The target was a DUF6907 domain-containing protein from Nocardioides. Its binding site combined a strand surface, a short helix and loops rich in charged residues.

Target sequence: MDDQRPTWLQESCPAWCTREHEEDDHPADRYHASEATFLPAIAATADTVPAASSADAVELIIHIRRQLDDPTDWVTVEPAQTRLPRLTLTRESAARLVRALAEQLDRDA

The starting binder was a 113-residue nanobody (VHH): QVQLVESGGGLVQPGRSLRLSCAASGYSIDYYSVAWYRQAPGKQRELVASITEDDETYYADSVKGRFTISRDNGKNTVYLQMNSLKPEDTAVYYCNVRFFNYWGQGTQVTVSS

Structure prediction before any mutation:
Amino acid sequence: MDDQRPTWLQESCPAWCTREHEEDDHPADRYHASEATFLPAIAATADTVPAASSADAVELIIHIRRQLDDPTDWVTVEPAQTRLPRLTLTRESAARLVRALAEQLDRDA
Amino acid sequence: QVQLVESGGGLVQPGRSLRLSCAASGYSIDYYSVAWYRQAPGKQRELVASITEDDETYYADSVKGRFTISRDNGKNTVYLQMNSLKPEDTAVYYCNVRFFNYWGQGTQVTVSS
């Protein structure tokens, strides 16, 4: 009634946070997160030299997360329903990765 | 494309056990918190148990010591082992993946003589 936000949430949400924070959230679930992007991709499923015969359609799950009382944003890229590991970087490192990938792709242009 | 399917409910006598399953498809649950909720007729849905991505668990006081939540990442499934069932445990049980706020369709558990 008088408190529209959970008692444990003593900071403002980042603009990108879409989580509905609730009083009974487990302490480990008390964080800010973006709505996930599900990005279709073709990924190699073997741990050897990539080949079309070992490639599959996957979805990459992409989101940003920030813990309470911690200004660090963590960007995750997670292959769904695969055994491939997810990648979690600071926002700053993710931005550097985007630039590095763009540079690599331009070499084929 | 993302689905949760609960199973394992049924009609049992007091003092018996059931194991509920929550099977996920379309993503891996290894990295996400999963919770079991229940809703009895005429009551609000209540949190029963949860398990975090780091395997930390929480239980409502009414089920502590009787219910155990666990996960099998190889099967992309979360379980609720319910022992020493009481008539008060009668409800529809739902699983929820908190990060995505996805819900299953629910499975009925009825505990009566």

Numbering runs sequentially along each chain, not by an antibody scheme, and all swaps are in the binder. Structures and binding effects alike were computed, so experiments might show otherwise.

## Variant 1

G26T/Y32I/T52W replaced a glycine grazing target A80 and Q81, a tyrosine hydrogen-bonded to target E78, and a threonine against target A28. Predicted binding went down from the starting design, which remained the incumbent, or best so far. No reliable pose emerged, though isoleucine cannot supply the tyrosine's hydrogen bond.

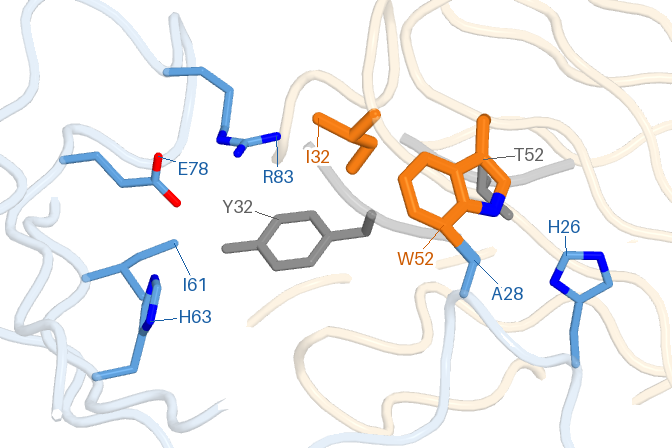
T52W and Y32I near target A28 and E78, with old side chains gray, new ones orange and target residues blue. Throughout, dashed lines are the polar contacts of just the one model drawn; only those that persist from model to model count as bonds in the text.

## Variant 2

Y58R/F99D/F100I changed three aromatics: Y58 lay against target H26, F99 against target Y31, A33 and H63, and F100 against target F38 and I61. By the model's reckoning this was a stronger binder, and it became the incumbent.

The pose shifted. R58 hydrogen-bonded to the backbone of target D24, while D99 made only glancing contact. I100 kept the hydrophobic contacts and paired backbones with target A36, as binder S28 now did with target A80. Smaller CDR3 side chains may have let the backbones approach, but no swap was isolated.

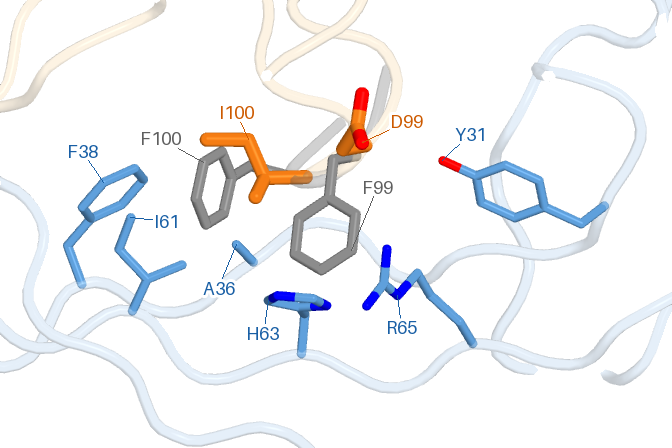
F100I and F99D near target A36, F38 and H63, with the old binder laid onto the new pose.

## Variant 3

Before G26N/S50R/E56Q, the G26 backbone hydrogen-bonded to target Q81, S50 brushed target H26, and E56 hydrogen-bonded to that histidine. The swaps severely undermined the predicted interaction. The binder could not be placed reliably, leaving the cause unclear.

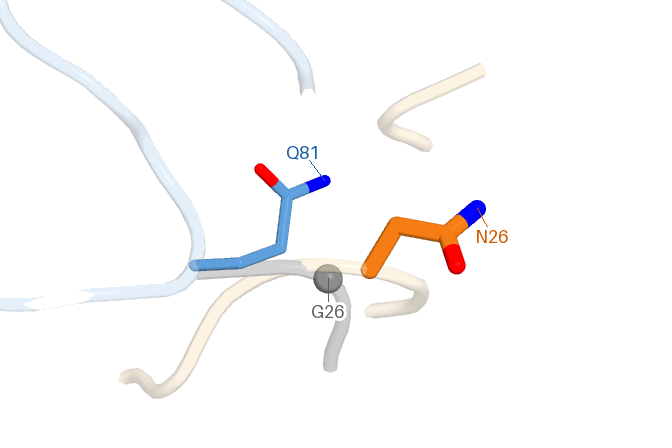
G26N beside target Q81.

## Variant 4

Y27M/S28V/T52Q altered two CDR1 residues contacting target A80 and a threonine now against target H26. The swaps left modelled binding about as it was, and the incumbent stayed. Those contacts survived, V28 reached target Q81 and R83, and Q52 hydrogen-bonded to target D29. Losses elsewhere, including binder G26's hydrogen bond, may have offset the gains.

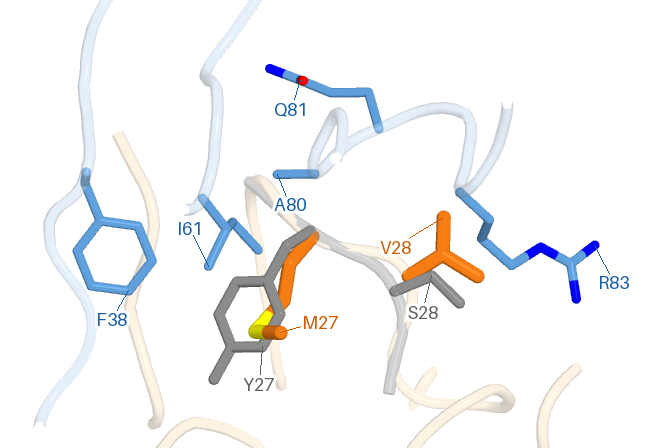
S28V and Y27M near target A80, Q81 and R83.

## Variant 5

Y31W/R58E/D99Y replaced a tyrosine against target R83, the arginine bonded to target D24, and the loosely engaged aspartate. Predicted affinity declined from the incumbent's. Y99 hydrogen-bonded to target R86, but the backbone bonds to target D24 and A80 disappeared. Glutamate may also have suited the acidic loop poorly.

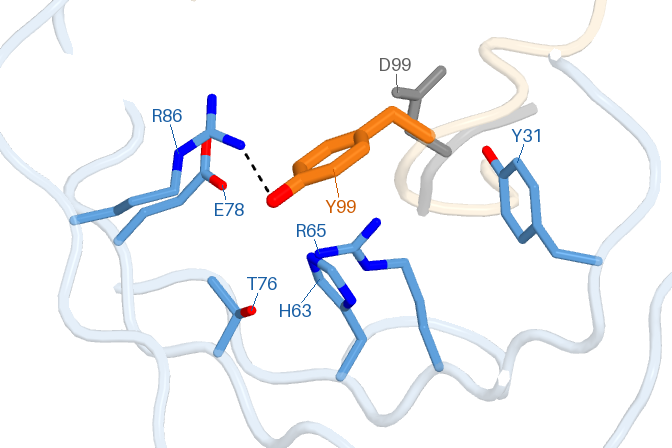
D99Y near target H63, R65 and R86.

## Variant 6

S28G/R58L/Y102I changed residues that contacted target A80, the target's D24–P27 stretch and target F38, respectively. Computed binding fell far below the incumbent's. No trustworthy pose resulted, but glycine may have loosened CDR1 where it paired with the target backbone.

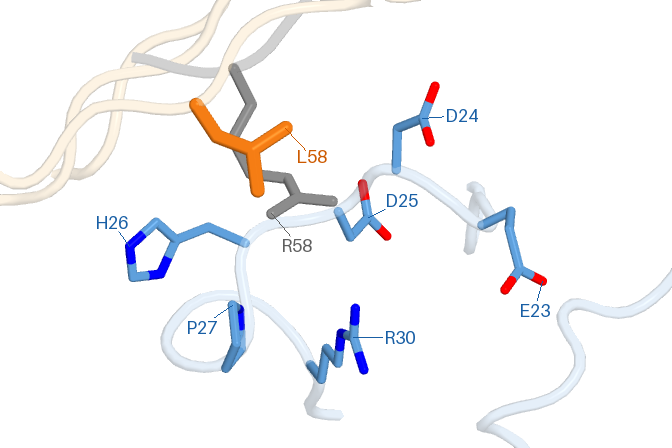
R58L near target D24, H26 and P27.

## Variant 7

Y27V/E56R removed a ring resting on target A80 and a carboxylate bonded to target H26. The model judged this a weaker binder than the incumbent. Its placement was uncertain; reversing a charge near the target's acidic loop was one plausible cost.

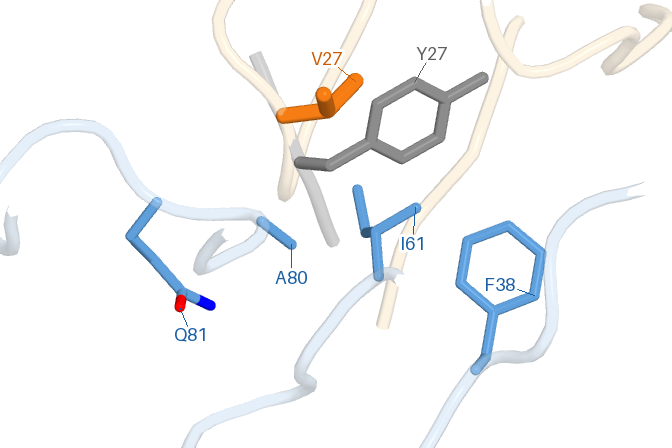
Y27V near target A80 and Q81.

## Variant 8

G26R/Y31Q/T52S replaced residues touching target Q81, R83 and H26, respectively. Together the swaps undermined the modelled interaction. R26 and Q31 only skimmed the target, and S52 made no steady contact, suggesting that both CDR1 and CDR2 had lost some grip.

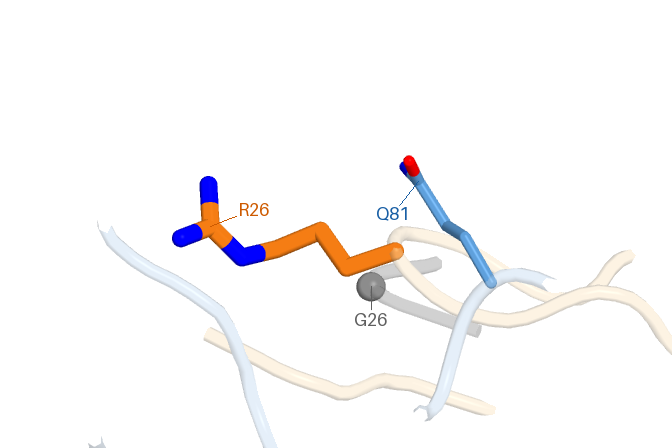
G26R beside target Q81.

## Variant 9

Y32F/S33T altered neighbours hydrogen-bonded to target E78 and D29. The pair greatly weakened predicted binding, and no dependable pose was found. Phenylalanine lacks the bonding hydroxyl, and threonine's extra methyl may have crowded a tight spot.

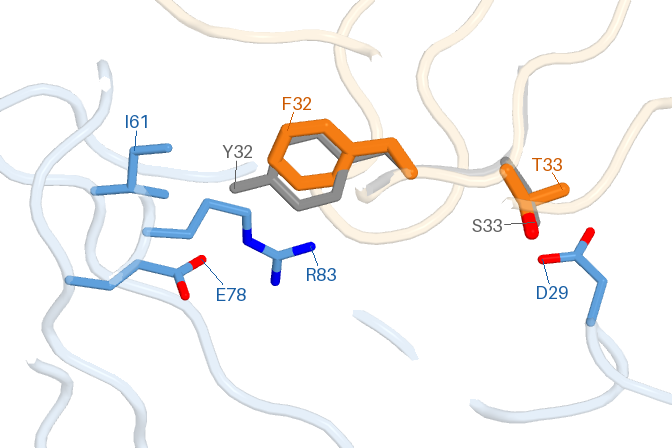
Y32F and S33T near target E78 and D29.

## Variant 10

Y27N/R98K/D99W changed the ring against target A80, an arginine salt-bridged to target D25, and the lightly touching aspartate. Expected affinity declined steeply from the incumbent's. Without a credible pose, crowding by tryptophan was only one possible explanation.

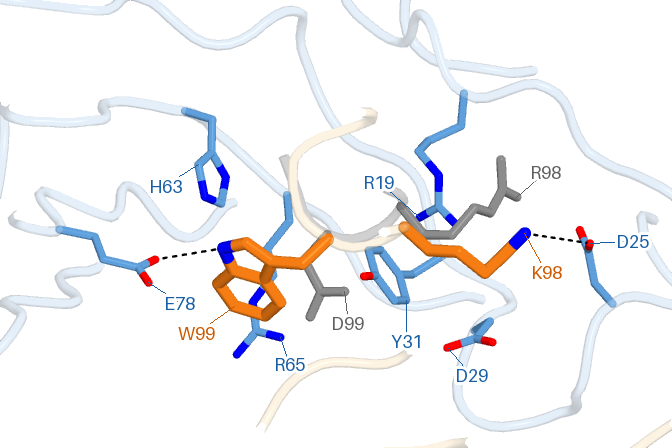
R98K and D99W near target R19, D25 and H63.

## Variant 11

Before S33V/T52N/Y102W, S33 hydrogen-bonded to target D29, T52 met target H26, and Y102 leaned on target F38. Predicted binding was down sharply against the incumbent. The geometry was unresolved, although valine's lack of a hydroxyl may have contributed.

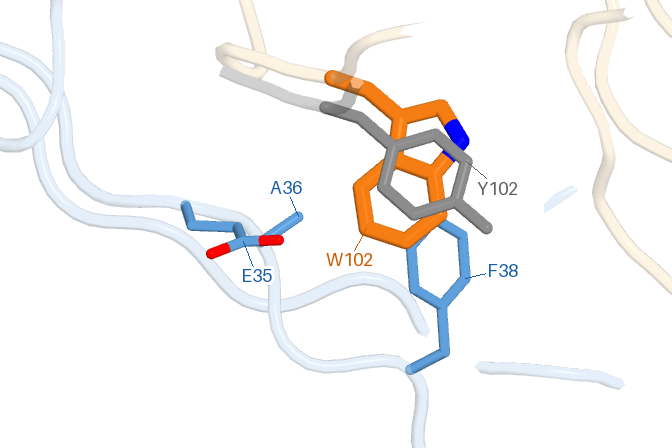
Y102W near target E35, A36 and F38.

## Variant 12

Y32F/D99N/Y102I replaced the tyrosine bonded to target E78, the loosely held aspartate and the tyrosine on target F38. By the model's estimate, the variant bound more weakly than the incumbent. N99 stayed loose and I102 still reached target F38, while F32 rested on target R83. Its missing hydrogen bond was the likeliest cost.

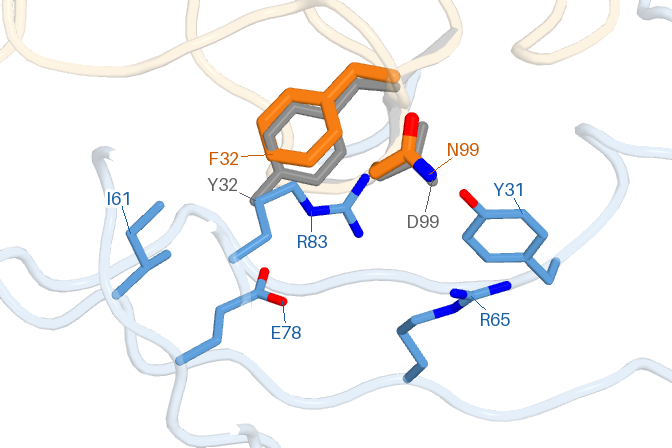
D99N and Y32F near target R65, E78 and R83.

## Variant 13

R58K/R98K/D99I changed the arginines bonded to target D24 and D25, plus the aspartate skimming the strands. These swaps undermined the computed interaction. Yet both lysines formed salt bridges, and I99 settled against target Y31, H63 and R65. Binder N101 lost touch with target S34 and E35, but the contacts did not clearly explain the decline.

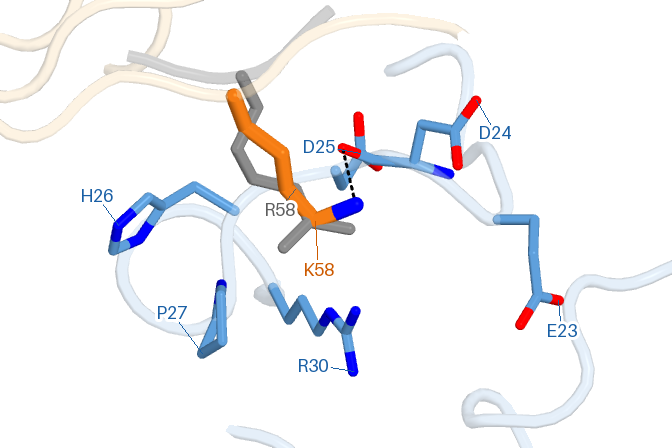
R58K near target D24, D25 and H26.

## Variant 14

S33L/S50V/I100S replaced the serine bonded to target D29, another grazing target H26, and the isoleucine among target A36, F38, I61 and H63. The set weakened predicted binding drastically, with no convincing pose. Serine probably could not cover the hydrophobic patch, and leucine offered no side-chain hydrogen bond.

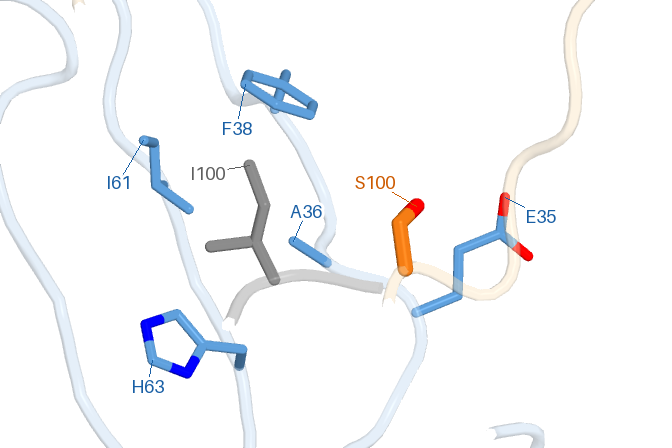
I100S near target A36, F38 and I61, with the variant laid onto the earlier design's pose.

## Variant 15

Y27F/E56D/N101D altered the ring on target A80 and residues hydrogen-bonded to target H26 and T18. Predicted affinity improved, making this the incumbent. Those contacts persisted, while D101 and binder R98 gained hydrogen bonds to the backbones of target R19 and E20, respectively. A closer hold on that loop may explain the shared gain.

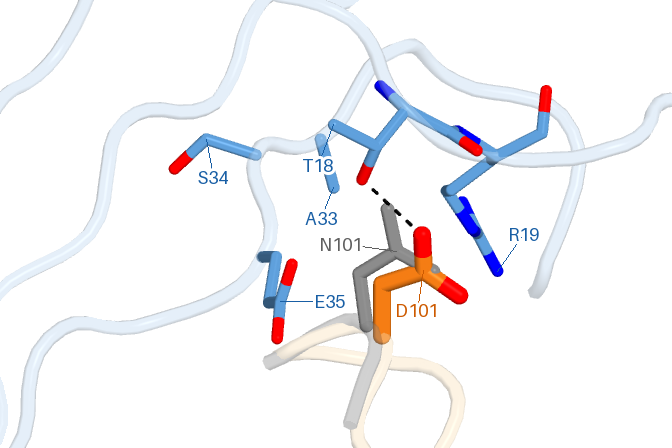
N101D near target T18, R19 and S34.

## Variant 16

Y31E/R58M replaced the tyrosine against target R83 and an arginine that bonded to target D24 but sat near target R30. Modelled binding went up, and both swaps were kept. E31 formed a salt bridge with target R86, and M58 lay against target H26. The new charge pair, relief of repulsion from target R30, or both could have helped.

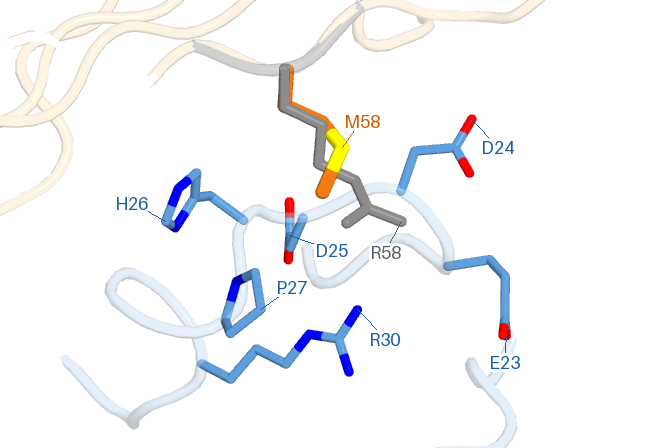
R58M near target D24, H26 and R30.

## The resulting design

Variant 16 was best overall, predicted to bind far better than the start, with a moderately confident interface. It carried Y27F/Y31E/E56D/Y58M/F99D/F100I/N101D.

Final sequence: QVQLVESGGGLVQPGRSLRLSCAASGFSIDEYSVAWYRQAPGKQRELVASITEDDDTMYADSVKGRFTISRDNGKNTVYLQMNSLKPEDTAVYYCNVRDIDYWGQGTQVTVSS

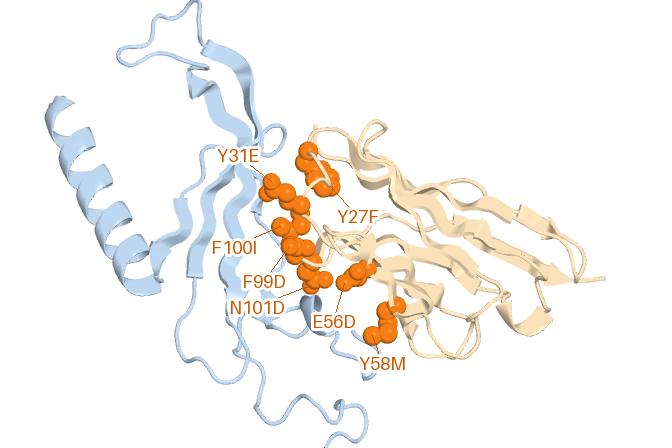
The whole final complex, target pale blue and binder pale orange, with side chains that differ from the start as orange spheres.

## What this target wants

Swaps always came in groups, so single-position preferences are inferences. In CDR3, the predictions favored arginine at 98 against target D25, aspartate at 99, isoleucine at 100 on the strand surface, aspartate at 101 by target T18 and R19, and tyrosine at 102 on target F38.

In CDR1, they favored phenylalanine at 27, backbone pairing from 28 to target A80, an acid at 31 facing target R86, and the hydroxyls of Y32 and S33 for target E78 and D29. Around target H26, they favored binder T52, an acid at 56 and methionine at 58.

The predictions argued against replacing binder G26, Y32, S33, S50, R98 or Y102, making 100 polar, or restoring bulk at 99, where extra contacts came with no predicted gain.